A nanobody against a putative plasmid stabilization protein from Pseudomonadaceae

This site on a putative plasmid stabilization protein from Pseudomonadaceae poses a mixed chemical problem. An N-terminal stretch exposes backbone groups and polar side chains, while the helices beside it present aliphatic side chains bordered by arginine and glutamine. A binder has to cover greasy surface without stranding polar groups away from water.

Target sequence: MPQYRISNAARVDIVDILRLSQTQFGDQARQRYQALILAALQALADTPYRIGSHERGEVAPGLRSYHLSYSRQQAKHPHGTVKSPRHVVFYRVANDEVIEVVRLLHDAMDVQLHLADD

Starting nanobody: QVQLVESGGGSVQAGGSLRLSCAASGNTESIFLMGWFRQGPGKEREGVASILIELGFPYYTDSVKGRFTISQDNAKNTIYLQMNSLKPEDTAMYFCAGNDGLEVSVSRPDIYDYWGRGTQVTVSS

The two are predicted to dock like this:
Amino acid sequence: MPQYRISNAARVDIVDILRLSQTQFGDQARQRYQALILAALQALADTPYRIGSHERGEVAPGLRSYHLSYSRQQAKHPHGTVKSPRHVVFYRVANDEVIEVVRLLHDAMDVQLHLADD
Amino acid sequence: QVQLVESGGGSVQAGGSLRLSCAASGNTESIFLMGWFRQGPGKEREGVASILIELGFPYYTDSVKGRFTISQDNAKNTIYLQMNSLKPEDTAMYFCAGNDGLEVSVSRPDIYDYWGRGTQVTVSS
Repeated sequence: MPQYRISNAARVDIVDILRLSQTQFGDQARQRYQALILAALQALADTPYRIGSHERGEVAPGLRSYHLSYSRQQAKHPHGTVKSPRHVVFYRVANDEVIEVVRLLHDAMDVQLHLADD
Repeated sequence: QVQLVESGGGSVQAGGSLRLSCAASGNTESIFLMGWFRQGPGKEREGVASILIELGFPYYTDSVKGRFTISQDNAKNTIYLQMNSLKPEDTAMYFCAGNDGLEVSVSRPDIYDYWGRGTQVTVSS
């Protein structure tokens, strides 16, 4: 069974992403994006160094990134899949091999500015 | 302090359905994860289902996937467990649990800080 830790900042990021998706594209789009995020977090919890994961030590020590696009196929939903995911999971692998989710940021964002906020 | 009160338990024949409710009261703004555990006669307490509050991310143990559904009503600070296709093996005391930490697990009772008194579910053949 997957286990992981998720920061308050990452939780707020997810709430904002899903709220925006619902406001702009409706309930079905929100549900598809929610399924994608959940699939990605479960995949990283199971296999922290999976394909699509990259070291991002240049941003912060021990940081890794994982673009949501790598979980599109595992995120099947009755209403379809997310065609062009735009967000990246930033996380660390703790000493007990449990991932700690730090942020979910849009792939166009300047990670130095947003990750320096704690 | 958070208090958790379960309801909806009872007796049902195999193949039947029950819906459990767990209402949270007190300082509920900090609740991060809520879920259900169960303990059958002579057995260890085991996880059933958990949900990340607000985000609505559900987690299930393999023994209940496809039969049980966890859900939330944030306006009422309540989670539900819809139990379908019940089997005699599902007979147990069902406990609501929650934590206000940052850890997510459906199976580890040690991460849960709050516990209800439990509600009995009995499934007869």

Numbering runs sequentially along each chain and follows no antibody scheme. All structures and binding effects here are computed by a model, and none is measured.

The starting nanobody sets CDR2 against the helices and CDR3 along the N-terminal stretch. Each design mutates the baseline, the highest-ranking sequence so far. Mutated residues always belong to the binder.

Design 1 combines Glu54→Ile, Phe57→Leu and Leu102→Met. In CDR2, Glu54 rests on target Val15 and Phe57 on target Gln34, Ile37 and Leu38, while Leu102 in CDR3 shares a backbone hydrogen bond with target Ile6. The design ranks far lower. It has no reliable binding pose, so the damage cannot be traced to any one mutation.

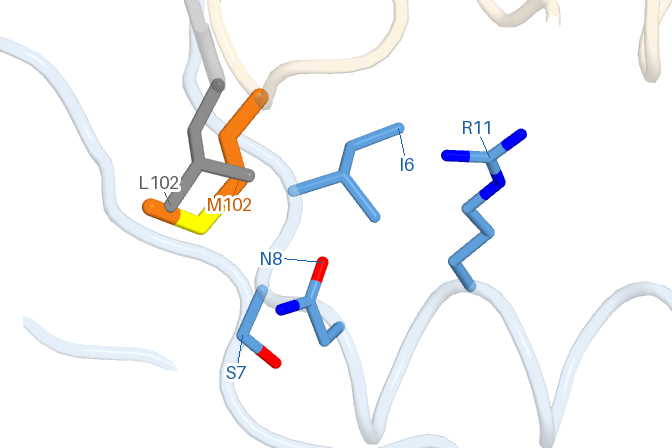
Leu102→Met near target Ile6, Asn8 and Arg11, with the old side chain in gray, the new one in orange and target residues in blue. Dashes in these pictures mark polar contacts in a single prediction; the text goes by what most predictions agree on, which may be fewer bonds.

Design 2 carries Leu55→Asn, Glu103→Phe and Ser105→Gln. Leu55 lies against target Arg11, Ile14 and Val15, Glu103 forms a salt bridge with target Arg5, and Ser105 grazes target Gln3. The modelled interaction gets much weaker, and the binder's placement becomes uncertain. A polar amide may suit the aliphatic patch poorly, but its effect is not isolated.

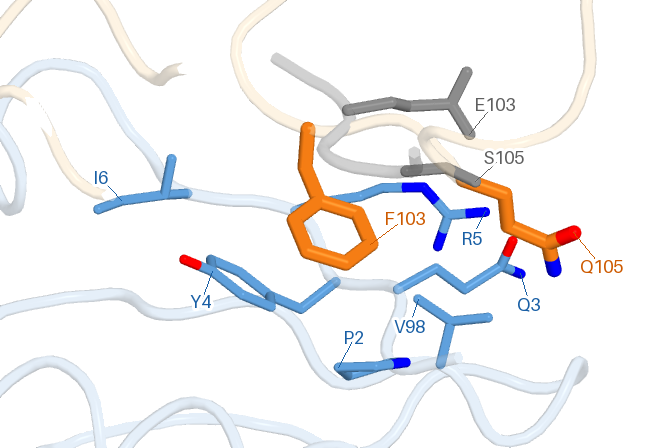
Glu103→Phe and Ser105→Gln, overlaid on the baseline pose, beside target Gln3, Tyr4 and Arg5.

Design 3 introduces Phe32→Trp, Phe57→Val and Val106→Ser. Phe32 in CDR1 contacts target Ile6 and Arg11, Phe57 covers the helix around target Leu38, and Val106 meets target Met1. Together they are predicted to destabilize the complex severely. No dependable pose emerges, perhaps because hydrophobic contacts change in all three loops at once.

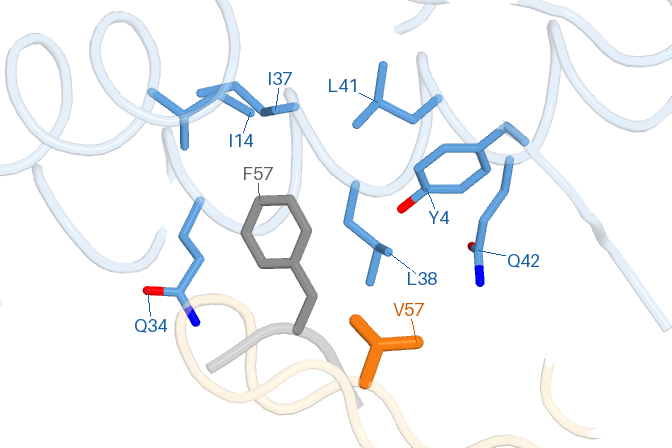
Phe57→Val among target Gln34, Ile37 and Leu38.

Design 4 makes Leu55→Tyr alone. Besides touching target Arg11, Ile14 and Val15, Leu55 hydrogen-bonds through its backbone to target Gln34. The result is a far poorer predicted binder with no trustworthy pose. The long, rigid phenol probably does not fit where the branched leucine does.

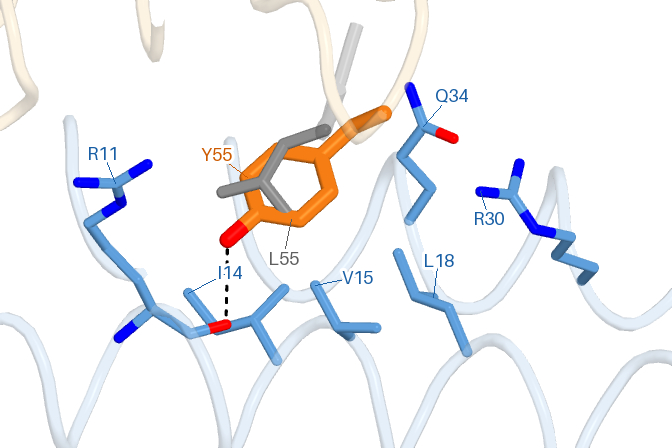
Leu55→Tyr with target Arg11, Ile14, Val15 and Gln34.

Design 5 tests Gly101→Tyr at a CDR3 position with no persistent target contact. The mutation is predicted to be strongly deleterious. The tyrosine finds no steady partner either, and binder Leu102 even gains packing against target Ile6, so the contacts do not explain the loss. A bulky ring may disturb the loop itself.

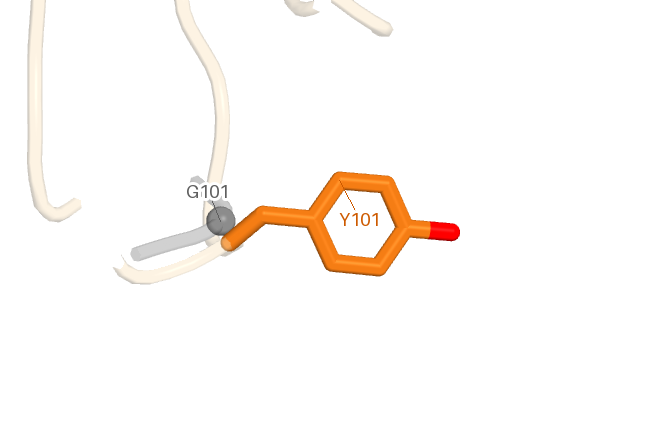
Gly101→Tyr, with no target residue near enough to draw.

Design 6 takes Phe57→Leu by itself, replacing the ring that lies over target Gln34, Ile37 and Leu38. It ranks lower. Leucine still reaches Gln34 and Leu38 but misses Ile37, and binder Val106 loses target Met1. Hydrophobicity alone seems insufficient here, as though the patch needs the breadth of the phenyl ring.

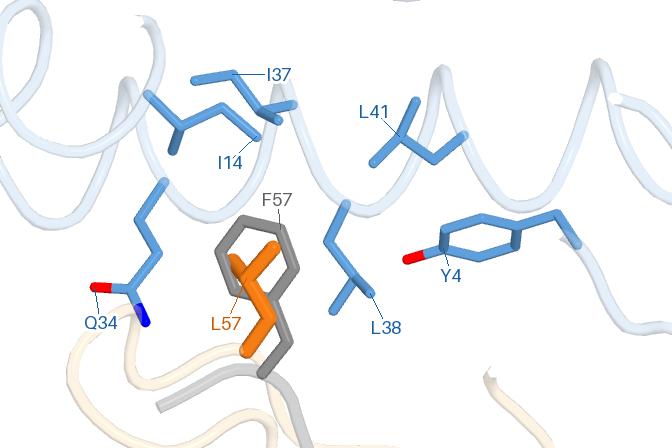
Phe57→Leu facing target Gln34, Ile37 and Leu38.

Design 7 joins Phe32→Trp, Leu55→Gly and Val104→Leu. Phe32 and Leu55 both touch target Arg11, with Leu55 also covering Ile14 and Val15, while Val104 leans on target Tyr4 and pairs with its backbone. Predicted binding is much poorer, and no pose can be assigned with confidence. Glycine may leave a cavity and the enlarged side chains may crowd their neighbors, but these effects cannot be separated.

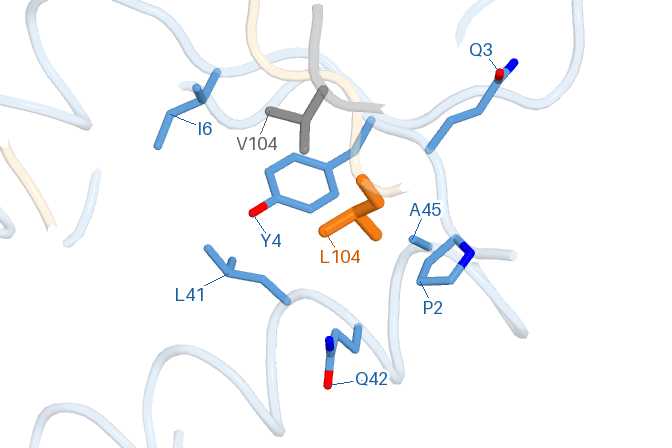
Val104→Leu, overlaid on the baseline pose, near target Tyr4, Ile6 and Leu41.

Design 8 consists of Gly56→Ile, Tyr59→Lys and Val106→Gly. Gly56 skims target Gln34, Tyr59 hydrogen-bonds to target Tyr4 and lies against both it and Leu38, and Val106 contacts target Met1. The set is predicted to destabilize the complex greatly, leaving its geometry unresolved. Losing tyrosine's ring and hydroxyl is one plausible cause among several.

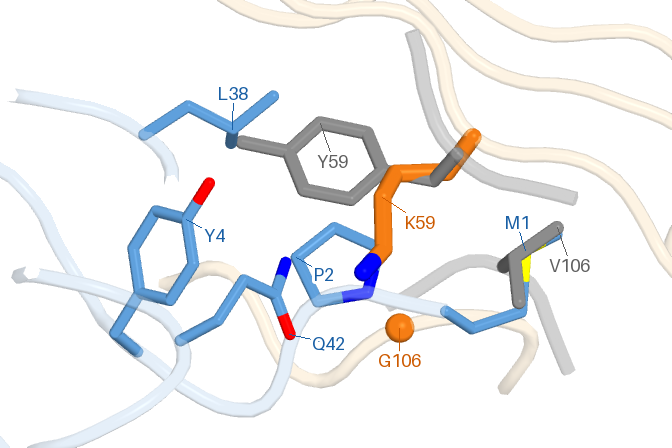
Tyr59→Lys and Val106→Gly beside target Met1, Tyr4 and Leu38.

Design 9 tests Ile53→Pro at a CDR2 position with no persistent target contact. The modelled interaction gets much stronger, and this becomes the baseline. Proline makes no steady contact either. Binder Arg108 gains packing against target Gln3, while Leu55 gives up target Arg11 and Val15. These shifts hardly account for so large a gain. Proline restricts the backbone and may hold CDR2 in a favorable shape.

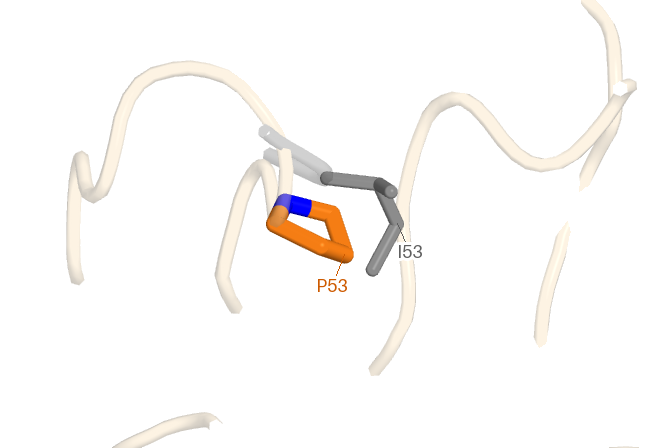
Ile53→Pro, with no target residue within drawing range.

Design 10 adds Gly101→Asn, where the glycine still has no regular partner on the target. It ranks higher and is carried forward with Pro53. The backbone of Asn101 hydrogen-bonds to target Arg5, and target Met1 now touches binder Tyr59 instead of Val106. Given the result with tyrosine, a small polar side chain may settle this loop where a large ring disrupts it.

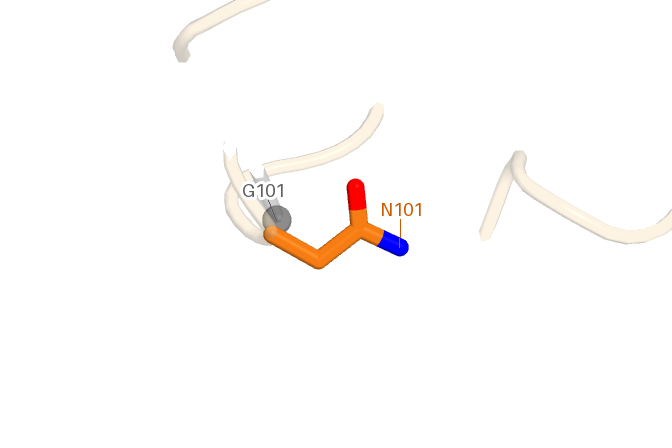
Gly101→Asn, with no target residue close enough to show.

Design 11 brings Leu52→Gln, Phe57→Tyr and Ile111→Arg. Leu52 and Ile111 only brush target Ile6 and Gln3, respectively, while Phe57 now contacts target Ile14 as well as Gln34, Ile37 and Leu38. This is a far poorer predicted binder, without a credible pose. Burying a hydroxyl among aliphatic side chains could be costly, though the other polar replacements could equally unsettle the loops.

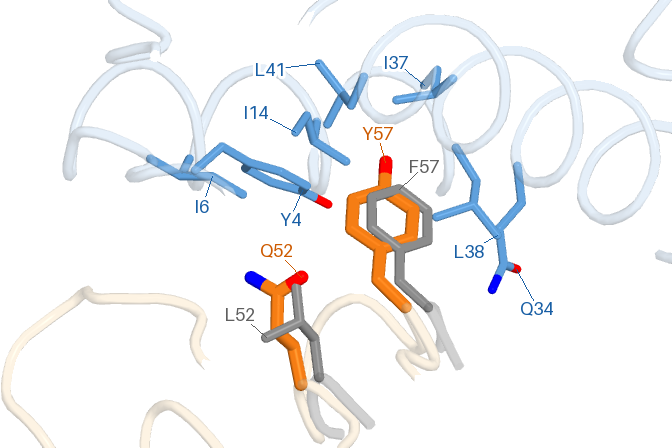
Phe57→Tyr and Leu52→Gln near target Ile6, Ile14, Ile37 and Leu38.

Design 12 combines Pro58→Lys, Leu102→Asn and Glu103→Tyr. Pro58 lightly touches target Leu38 and Gln42. Leu102 pairs with the backbone of target Ile6 and rests on Asn8, and Glu103 has its salt bridge to target Arg5 and a hydrogen bond to Gln3. The combination is predicted to be beneficial, and all three mutations enter the baseline.

Asn102 keeps the backbone pairing, lies against target Arg5, and adds hydrogen bonds to target Asn8 and the Ile6 backbone. Tyr103 contacts Arg5 without a salt bridge, and Lys58 stays marginal. Hydrogen bonds from binder Gly56 to target Gln34 and from binder Arg108 to target Gln3 disappear. The Asn102 amide, which can both donate and accept hydrogen bonds, looks well suited to this polar stretch, but no variant isolates its contribution.

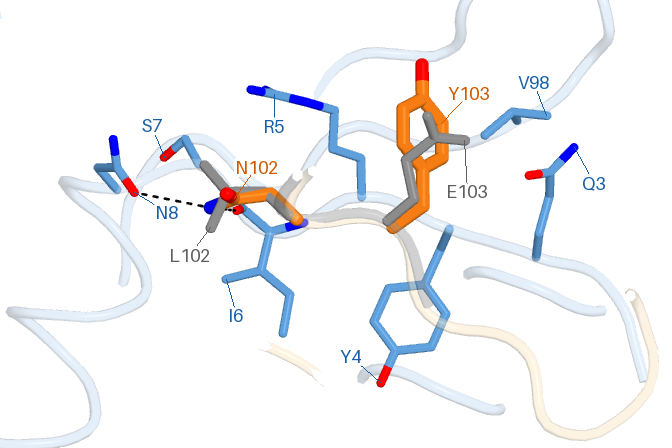
Leu102→Asn and Glu103→Tyr along target Gln3, Arg5, Ile6 and Asn8.

Design 13 makes Tyr59→Trp, Val106→Met and Arg108→Gln. Tyr59 hydrogen-bonds to target Tyr4 and lies on Leu38 and Gln42, Val106 meets target Met1, and Arg108 rests against target Gln3. The modelled interaction gets weaker. Trp59 touches Met1 and Leu38 but loses the Tyr4 bond, Met106 scarcely reaches Met1, and binder Phe57 slips off target Ile14. Gln108 gains a hydrogen bond to Gln3, which apparently cannot offset these losses.

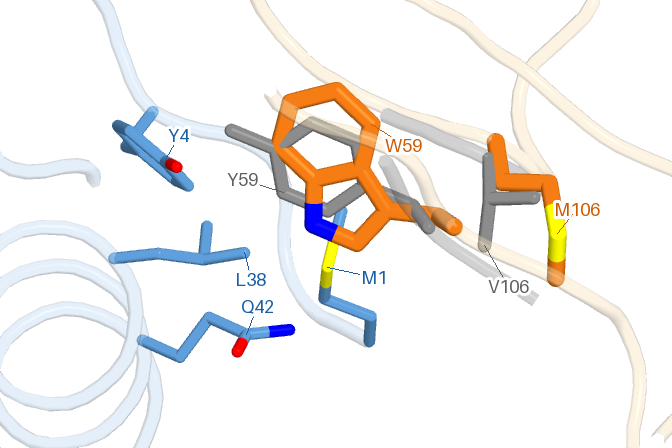
Tyr59→Trp and Val106→Met with target Met1, Tyr4, Leu38 and Gln42.

Design 14 tests Asn102→Asp, at the residue that touches target Arg5 and hydrogen-bonds to Ile6 and Asn8. The mutation is predicted to be roughly neutral, and Asn102 stays. Aspartate retains the backbone pairing and gains a salt bridge with Arg5, but loses the additional bonds to Ile6 and Asn8. The two arrangements seem to be worth about the same.

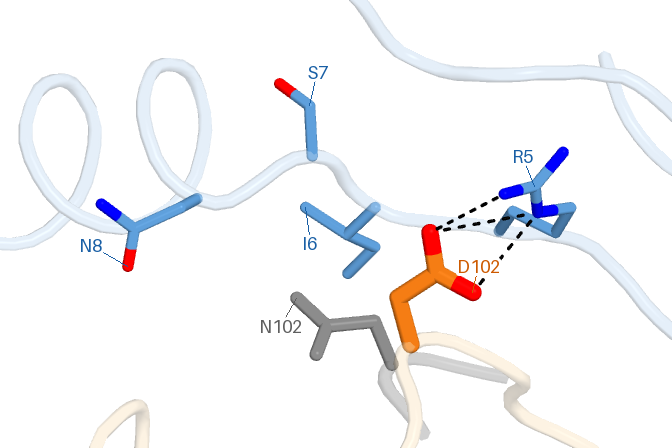
Asn102→Asp beside target Arg5, Ile6, Ser7 and Asn8.

Design 15 applies Tyr103→Glu, restoring the starting residue where the ring lies against target Arg5. Its rank is essentially unchanged, so the baseline keeps Tyr103. Glutamate recovers the Arg5 salt bridge, and both it and binder Arg108 hydrogen-bond to target Gln3, while Asn102 loses its packing against Arg5. Tyrosine therefore seems unnecessary for the gain in design 12, which points toward Asn102, Lys58 or both.

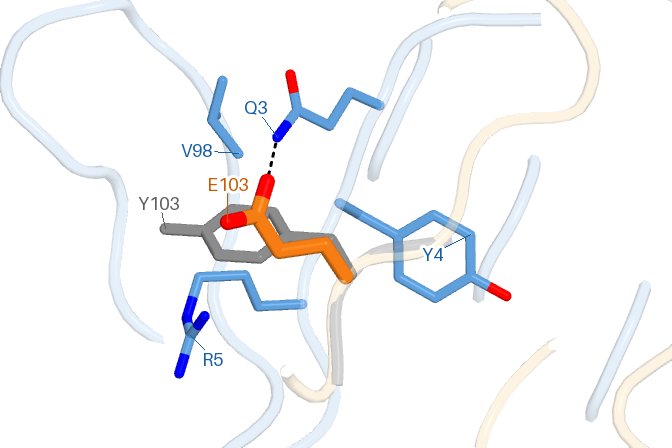
Tyr103→Glu near target Gln3, Tyr4, Arg5 and Val98.

Design 12 is the best overall, carrying Ile53→Pro, Pro58→Lys, Gly101→Asn, Leu102→Asn and Glu103→Tyr. It ranks far higher than the start, and its interface is modelled with confidence.

Final nanobody: QVQLVESGGGSVQAGGSLRLSCAASGNTESIFLMGWFRQGPGKEREGVASILPELGFKYYTDSVKGRFTISQDNAKNTIYLQMNSLKPEDTAMYFCAGNDNNYVSVSRPDIYDYWGRGTQVTVSS

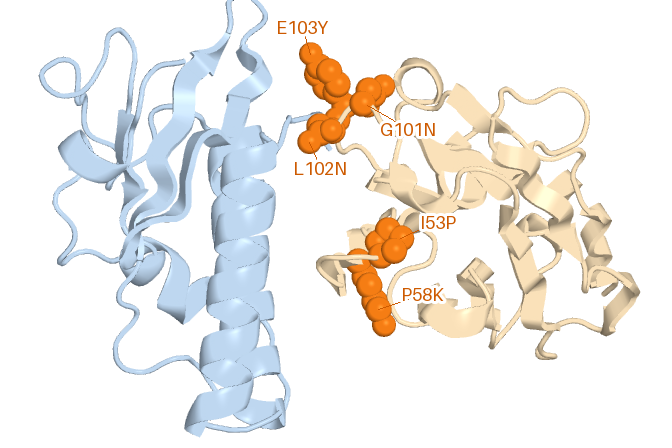
The whole final complex, with the target in pale blue, the binder in pale orange and side chains that differ from the start as orange spheres.

On the target's helices, the predictions favor closely fitted hydrophobic side chains: binder Leu55 against target Ile14, and Phe57 across target Ile14, Gln34, Ile37 and Leu38. Around them, binder Tyr59 hydrogen-bonds to target Tyr4, Phe32 covers target Ile6 and Arg11, and Glu54 forms a salt bridge with that arginine, although none of these three is mutated alone.

Along the N-terminal stretch, the favored CDR3 pairs the backbone of positions 102 and 104 with target Ile6 and Tyr4, while Val106 and Arg108 cover target Met1 and Gln3. There is latitude around target Arg5, where Asn or Asp at binder position 102, and Tyr or Glu at 103, rank alike.

The predictions also favor proline at binder position 53 and a small polar asparagine at 101, probably for loop shape more than direct contact. They argue against tyrosine at 55 or 101, against shrinking Phe57, and against replacing several hydrophobic contacts at once.